The target is the DUF4178 domain-containing protein from Salacisavirus pssm2, or possibly one domain of it.

Target sequence: MGTRSRIGLQLEGQIISVYHHWDGYPEWLGVTLNKKFNTREKVEELIDGGDMSSCDSEYGWDYNYINGDEVKREVSAPTYYSERGEDCPPKISESITEYLDQTERTDGEYAYLFDNGEWTCYEIGQYKHGGVKGKILDIPAEFPARMAF

Starting minibinder sequence: MKNKDLSKEEIRRIVEEIREKLRERVKELLGEEDVEVELMYNIVEDENGKEWNKLIFILFSERGRLKITLTEPIDKTLEEMGEELMKIIEKILQ

Here is the predicted structure of the unmutated complex.
């Protein structure tokens, strides 16, 4: 099941962020962000690609075929909607409140914010489950046990 | 008929048909009910200005993720690319 989220970087007075469609929960996306996108420069590069289908992890494989020949196999990388010809640039919000509202409007369950060298995971929350909008969740240190393909 | 002669709507319809066929086949191969498949298509241009068909497949399952990218000559149809992708998936997943 896809779990929608947003991935954000704290600027001086604003947050710049992108939509992230698949597996945005902290046990997957949060761990990936902490392990692979853990400096400002890496986060800027990640966000600069625009809205994304997925931000892959060390457990994924990318197979590339050109004219029928496998030319490269790599550990996974982010997949951006621009790769299907869509123009989906990052968006700006003026505050954490606006960022959380923005995340909610795209049915996001989690919003991630990189600030001062750290990721924070905010749960958008669901009233019927007793959730509180913007509750900070722990990001696990490791991925759940899974087999790679 | 070349893919570039198709409307955006026709391309979306064909891509969706291929996506669903791939999803069903992957469910069989993995023995899993809860799989998701993303299929993305675009016409791209290389550094020499030559056009190519680019088809991106992403599998999301409880076991992990798999991404396959096909870059094919511009005269290859979406249907042909879908068939090639199916064979690659079957080879990888066995």
């Amino acid at each position: 099941m896809g779990t929608r989220s947003r991935i954000g970087l704290q600027l001086e007075g604003q947050i710049i962020s992108v939509y992230h469609h698949w597996d945005g929960y902290p046990e997957w996306l949060g761990v990936t962000l902490n392990k692979k996108f853990n400096t400002r420069e890496k986060v800027e590069e990640l966000i600069d690609g625009g809205d994304m289908s997925s931000c892959d992890s060390e457990y994924g494989w990318d197979y590339n075929y050109i004219n029928g020949d496998e030319v490269k196999r790599e550990v996974s990388a982010p997949t951006y909607y621009s790769e299907r010809g869509e123009d989906c640039p990052p968006k700006i919000s003026e505050s954490i409140t606006e960022y959380l509202d923005q995340t909610e409007r795209t049915d996001g369950e989690y919003a991630y914010l990189f600030d001062n060298g750290e990721w924070t995971c905010y749960e958008i929350g669901q009233y019927k489950h007793g959730g509180v909008k913007g509750k900070i969740l722990d990001i696990p240190a490791e991925f759940p046990a899974r087999m790679a393909f | 008929m070349k893919n570039k002669d198709l409307s955006k709507e026709e391309i979306r319809r064909i891509v969706e048909e291929i996506r669903e066929k791939l999803r069903e086949r992957v469910k069989e191969l993995l023995g899993e009910e809860d799989v998701e498949v993303e299929l993305m298509y675009n016409i791209v241009e290389d550094e020499n200005g030559k056009e190519w068909n680019k088809l991106i497949f992403i599998l999301f399952s409880e076991r992990g993720r798999l991404k396959i990218t096909l870059t094919e000559p511009i005269d290859k149809t979406l249907e042909e690319m879908g068939e090639e992708l199916m064979k690659i998936i079957e080879k990888i997943l066995q």

Every structure and binding effect described here was computed, and none was measured.

## Mutant 1: L30M/T69W

Binder L30, in the first helix, lay against target F149, while T69, in the third strand, made backbone hydrogen bonds to target Y63 and Y65. Substituting both gave a poorer predicted binder, so the starting design remained the incumbent, the best so far. M30 still met F149, and W69 kept the backbone bonds while adding contacts with target D62 and N64. These contacts did not explain the loss.

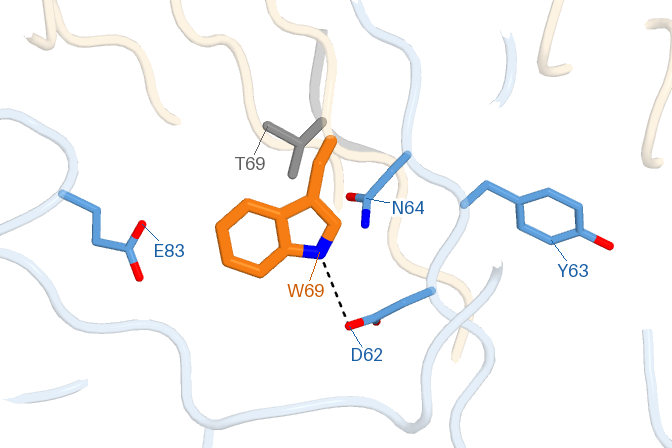
T69W near target D62, Y63 and N64, with the old side chain gray, the new one orange and target residues blue. Each close-up shows one of several predicted models, with close polar atoms joined by dashes; only those that persist from model to model count as bonds in the text.

## Mutant 2: E38V/R65N

In the binder's first strand, E38 hydrogen-bonded to target W22 and formed a salt bridge with R84. Third-strand R65 rested on target W28 and paired with the acidic D23 and D56. The calculation strongly disfavored this mutant and could not place it reliably. Both substitutions removed a charge that complemented the target, so either could have been responsible.

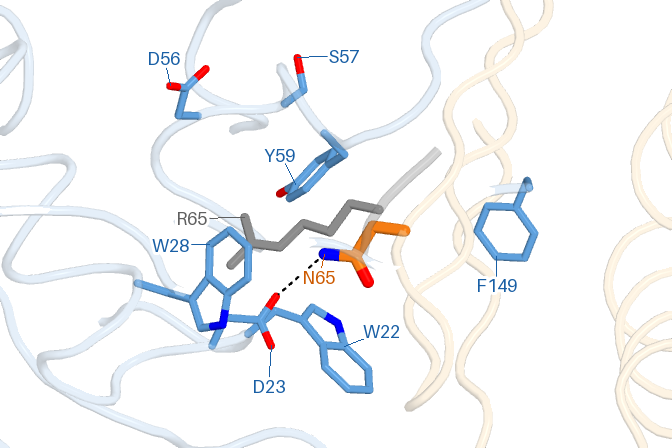
R65N with target D23, W28 and D56.

## Mutant 3: E62D

Binder E62, in a loop, only grazed target R146. Shortening it left predicted binding essentially unchanged, and the incumbent was kept. D62 made no consistent contact with the target, suggesting that this side chain had contributed little.

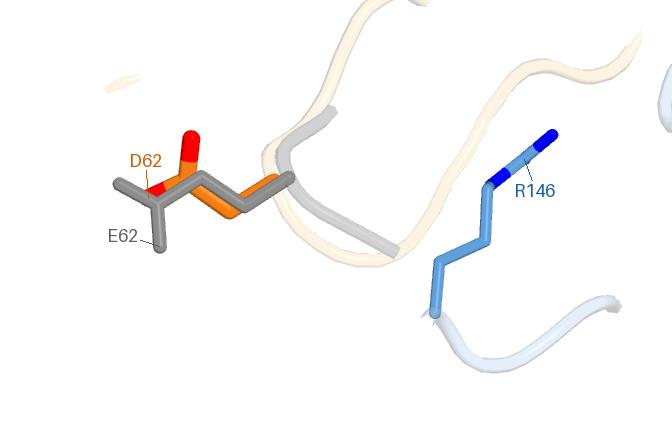
E62D beside target R146.

## Mutant 4: F60N/T71Y

The ring of binder F60, in the second strand, sat against target W22 and S54. Third-strand T71 touched target I66 and made backbone hydrogen bonds to Y65 and N67. Together, the substitutions were predicted to diminish binding sharply. No dependable complex emerged. Losing the ring beside W22 was a plausible cause, but this mutant could not separate that from the effect of the tyrosine.

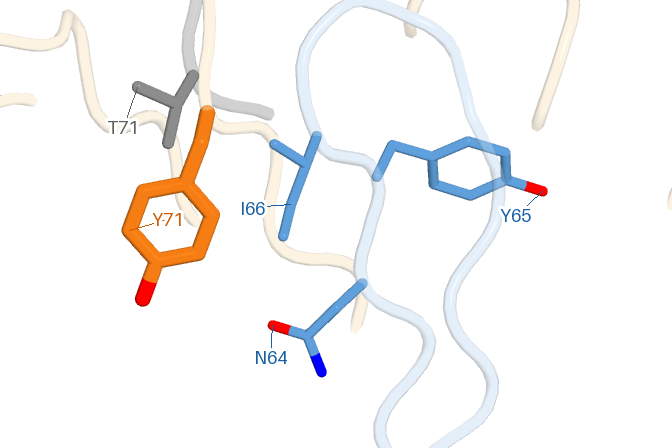
T71Y alongside target N64, Y65 and I66.

## Mutant 5: I58E

Binder I58, in the second strand, made a nonpolar contact with target T79. Glutamate here was favored by the calculation, and the mutant became the incumbent. E58 stayed against T79 and hydrogen-bonded to target S53, S54 and T79. Isoleucine offers nothing to hydroxyl groups, whereas a carboxylate can accept hydrogen bonds from several at once, which probably explained the gain.

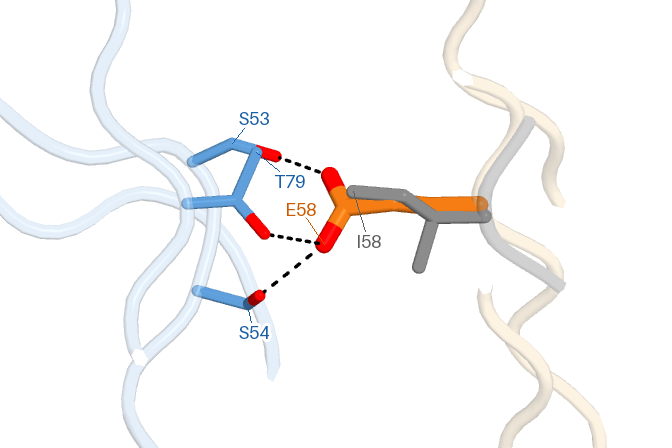
I58E among target S53, S54 and T79.

## Mutant 6: I56Y/R65L

Second-strand I56 of the binder leaned on target E83. In the new incumbent's model, R65 only skimmed the target around S54, W61 and F149. This mutant was a much poorer predicted binder. Y56 lay against target R84, and L65 made a backbone hydrogen bond to W61. Binder E58 gained a salt bridge with R84 but lost its hydrogen bond to T79, and binder K54 lost its salt bridge with E83. The bulky tyrosine may have displaced its neighbors, though the missing arginine could also have mattered.

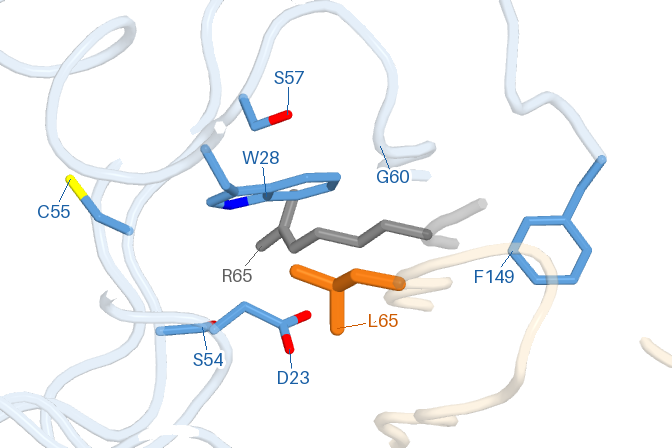
R65L with target D23, W28, S54 and F149.

## Mutant 7: M40E

Binder M40, in the first strand, nestled against target T79, Y81 and R84. Glutamate was predicted to diminish binding greatly, and the binder's position became uncertain. Although target R84 might seem to invite an acid, this site probably needed a nonpolar side chain, since shielding a charge from water is costly.

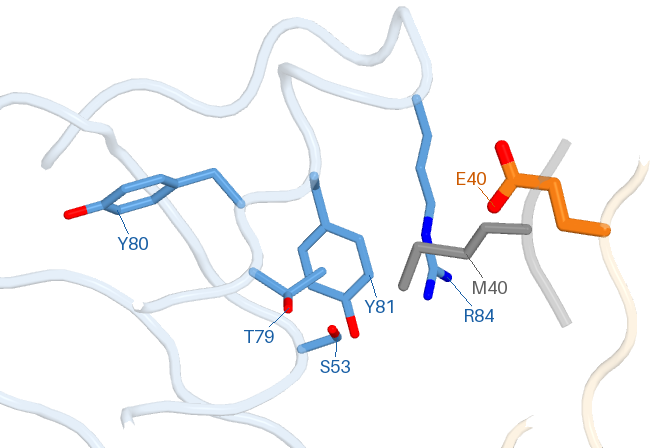
M40E facing target T79, Y81 and R84.

## Mutant 8: F60I/E72H

Binder F60 covered target W22 and S54, while E72, ending the third strand, brushed target N67 and G68. The pair was heavily disfavored by the calculation. H72 settled against N67, and I60 retained W22 but no longer reached S54. A branched side chain may have been a poor stand-in for the flat ring, although its effect was not isolated.

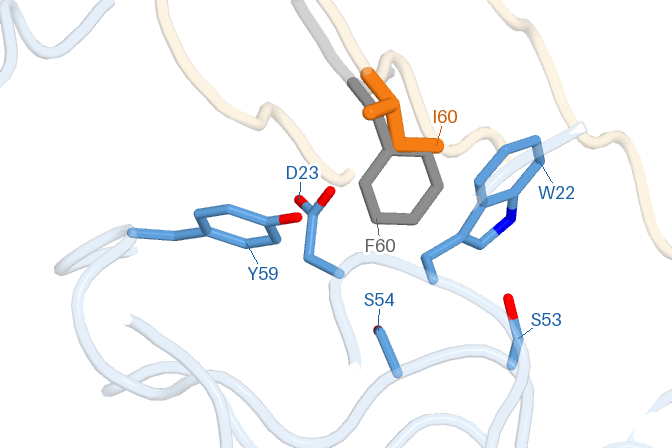
F60I near target W22, S53 and S54.

## Mutant 9: F60E/R65A

These substitutions replaced the binder's ring against target W22 and S54 and the arginine that lightly touched the target near W61 and F149. A far poorer predicted binder resulted, with no trustworthy placement. Glutamate would have put a negative charge near target D23 just as alanine removed a positive one, a likely mismatch for this acidic region.

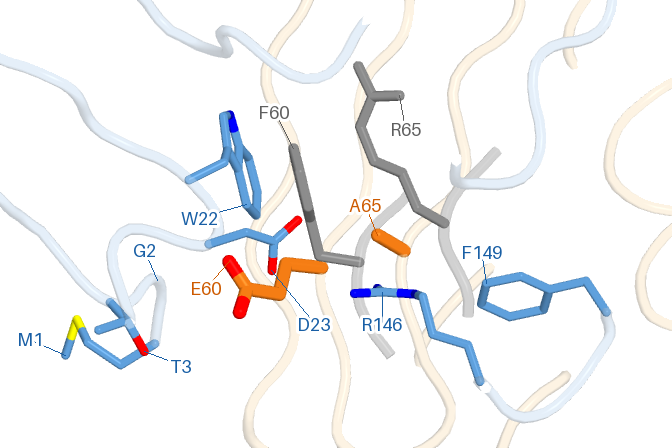
R65A and F60E with target W22, D23, R146 and F149.

## Mutant 10: M40L/P73N

Binder M40 contacted target T79, Y81 and R84, and P73, in the loop after the third strand, rested against target N67. The combination was predicted to boost binding and became the incumbent, retaining I58E. L40 kept methionine's partners and also reached target E83, while N73 made a backbone hydrogen bond to N67. Elsewhere, binder E38 engaged target Y81 and binder K67 formed a salt bridge with target D62, though T71 left target I66.

Leucine preserved the nonpolar character that glutamate had lacked, and replacing proline supplied a backbone NH able to donate a hydrogen bond. Either might have produced the gain.

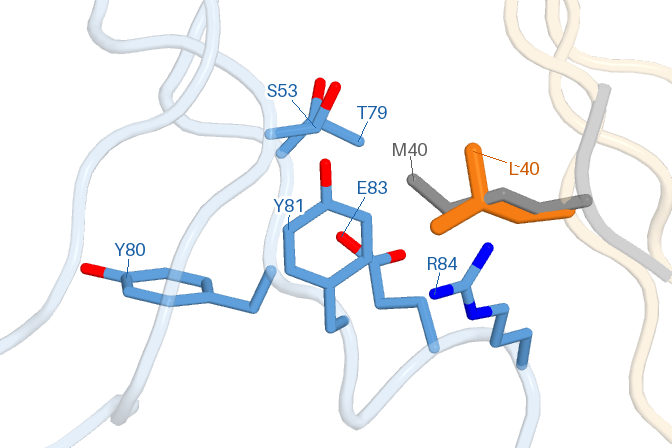
M40L among target T79, Y81, E83 and R84.

## Mutant 11: L40F/F60G

Binder L40 lay among target T79, Y81, E83 and R84, and F60 against W22 and S54. The calculation disfavored this mutant by a wide margin. F40 reached target S53 but lost E83, and G60 scarcely met W22. Binder E38 also parted from target Y81, and E36 from the backbone of target M1. Removing the ring at 60 probably left a gap, while the added bulk at 40 may have disturbed nearby contacts.

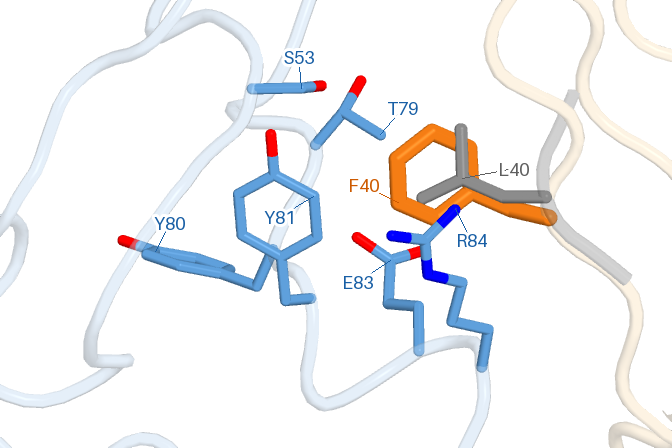
L40F with target S53, T79, Y81 and R84.

## Mutant 12: F60L

Here only binder F60, the partner of target W22 and S54, was changed. Leucine was predicted to diminish binding severely, and no convincing bound arrangement was found. Because leucine is also hydrophobic, the site apparently needed something more, most likely a broad aromatic surface against the tryptophan.

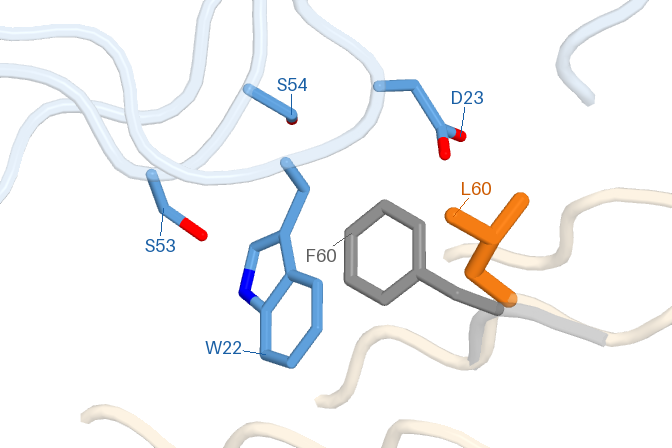
F60L, laid onto the earlier design's pose, with target W22, D23, S53 and S54.

## Mutant 13: T71Y/L93I

Binder T71 now held only its backbone bonds to target Y65 and N67, and L93, in the second helix, touched target F149. This mutant was a better predicted binder and took over as the incumbent. Y71 preserved the backbone bonds and lay against target I66, which binder W52 now also contacted. I93 stayed on F149.

Better coverage of the hydrophobic I66 was a plausible reason, though L93I may have contributed. Tyrosine at 71 was evidently acceptable here, which cast suspicion on F60N in mutant 4.

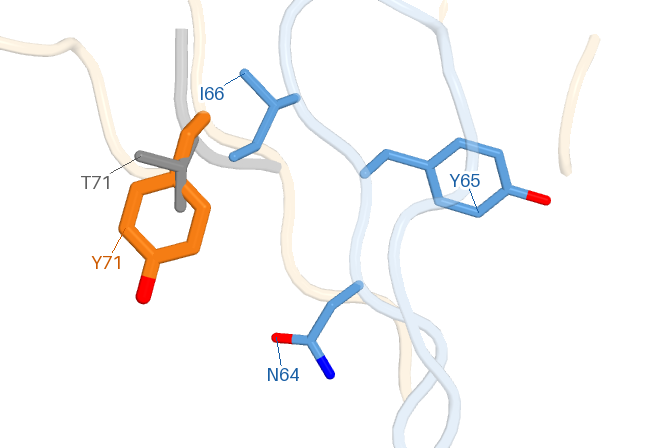
T71Y beside target N64, Y65 and I66.

## Mutant 14: N42S/R65F

First-strand N42 of the binder contacted target R84. In this incumbent, R65 lay against target W28, formed a salt bridge with D23 and hydrogen-bonded to Y25, though it was also close to the positive R146. The calculation strongly disfavored the pair. S42 only grazed target E83, F65 lay against target S54 and D56, and binder L30 lost target F149. Phenylalanine could not reproduce arginine's polar bonds, but the lost R84 contact may also have been costly.

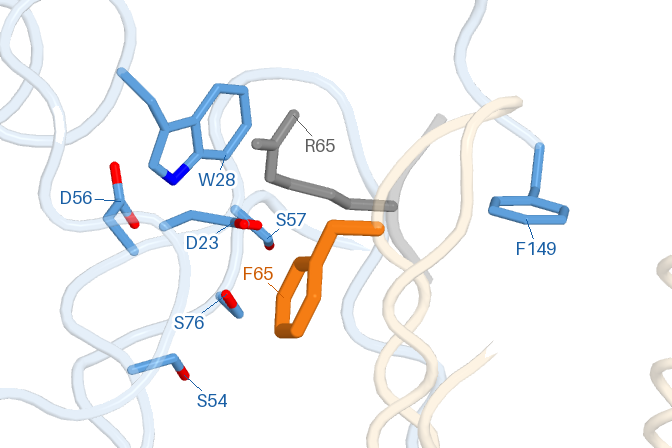
R65F with target D23, W28, S54 and D56.

## Mutant 15: E58T

Binder E58 hydrogen-bonded to target S53, S54 and T79. With threonine in its place, the design was a poorer predicted binder. T58 made only glancing contact with S54 and T79, and binder L40 shifted from target T79 toward E83. Polarity alone seemed insufficient: like the original isoleucine, threonine lacked glutamate's reach and carboxylate.

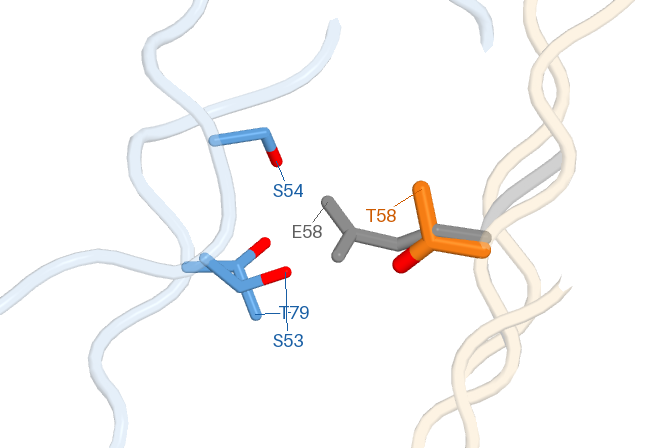
E58T near target S53, S54 and T79.

## Mutant 16: R65E/K67T

Binder R65 paired with target D23. Further along the third strand, K67 formed a salt bridge with target D62, hydrogen-bonded to A77 and T79, and made backbone bonds to W61 and Y63. Replacing both was predicted to diminish binding drastically, leaving no reliable model of the complex. Reversing one positive charge and removing another probably suited these target aspartates badly, though their separate costs remained unknown.

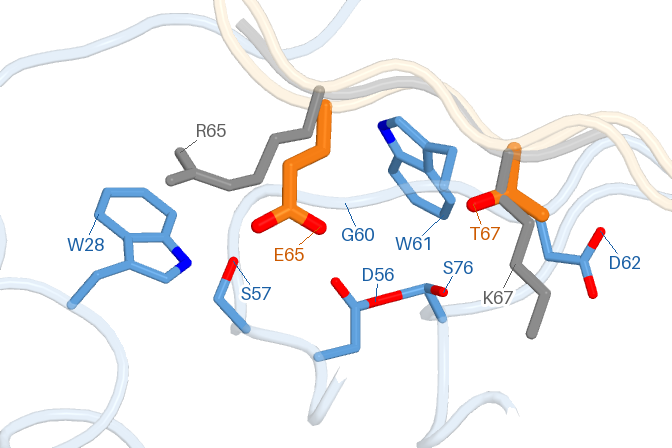
R65E and K67T, laid onto the earlier design's pose, with target W28, D56, W61 and D62.

## Mutant 17: F60Q/L66W

Binder F60 rested on target W22 and S54, while third-strand L66 touched target Y63 and F149. The mutant was a much poorer predicted binder and could not be positioned with any certainty. Tryptophan may have crowded the aromatic residues around position 66, but losing F60 could have been enough by itself.

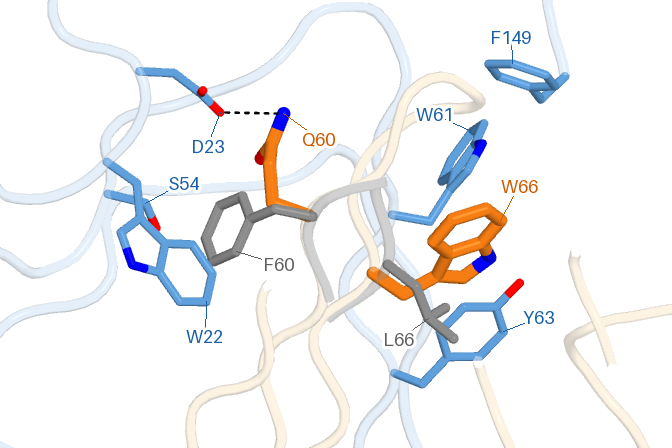
F60Q and L66W with target W22, S54, Y63 and F149.

## Mutant 18: F60N

This time asparagine alone replaced the binder's ring against target W22 and S54. It was strongly disfavored by the calculation. N60 still touched W22 and hydrogen-bonded to target D23, but lost S54, while binder K67 and T69 lost hydrogen bonds to target A77 and D62, respectively. The new polar bond apparently could not compensate for the ring, which could also account for mutant 4.

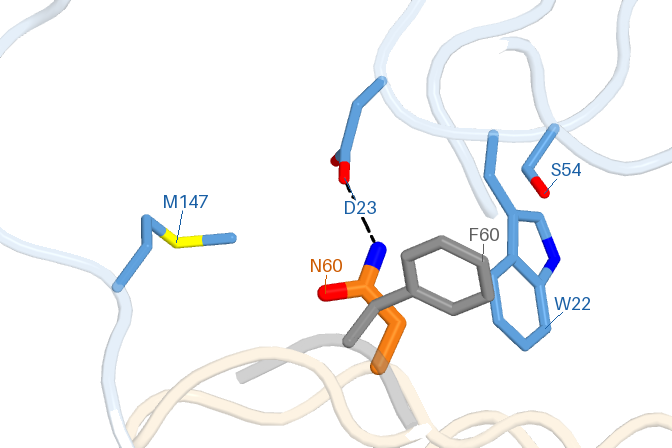
F60N with target W22, D23 and S54.

## The final design

Mutant 13 was the best overall, carrying M40L/I58E/T71Y/P73N/L93I. It was a far better predicted binder than the starting design, and its interface was modelled with confidence.

Final sequence: MKNKDLSKEEIRRIVEEIREKLRERVKELLGEEDVEVELLYNIVEDENGKEWNKLIFELFSERGRLKITLYENIDKTLEEMGEELMKIIEKIIQ

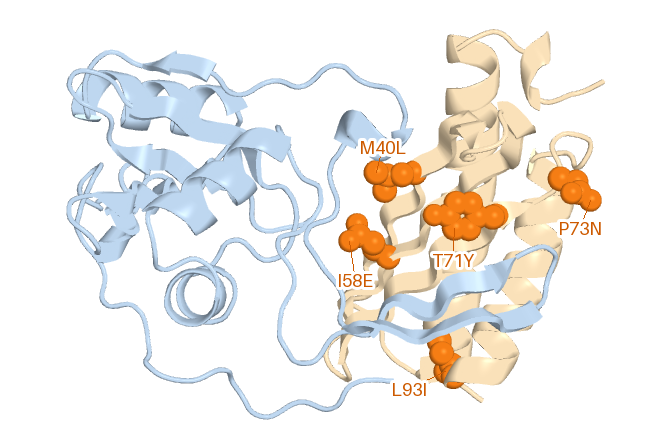
The final complex, with the target pale blue, the binder pale orange and side chains that differ from the start as orange spheres.

## What this target wants from a binder

The predictions favored a binder whose third strand paired with the target's backbone from W61 to N67, through binder positions 67, 69 and 71. Around that pairing, binder L30, L59, L66 and I93 met target F149, while L66, I68, L70, I88 and I92 covered target Y63 and Y65. Most of these nonpolar positions were never varied, so their importance was inferred from the models.

The clearest preferences came from single substitutions. Position 60 favored phenylalanine against target W22, and every mutant that replaced it was a much poorer predicted binder, although no other aromatic residue was tried. Position 58 favored glutamate, able to reach target S53, S54 and T79, over isoleucine or threonine. Position 40 favored a nonpolar side chain, methionine or leucine, against target T79, Y81 and R84.

Less certainly, because these positions changed only in pairs, the predictions favored keeping R65 and K67 opposite target D23 and D62, with tyrosine at 71 over target I66, asparagine at 73 and isoleucine at 93. They argued against removing the ring at 60, placing an acid at 40 or stripping positive charge from the third strand. Added bulk at 40, 56, 66 or 69 appeared only in poorer predicted binders, but always alongside another substitution.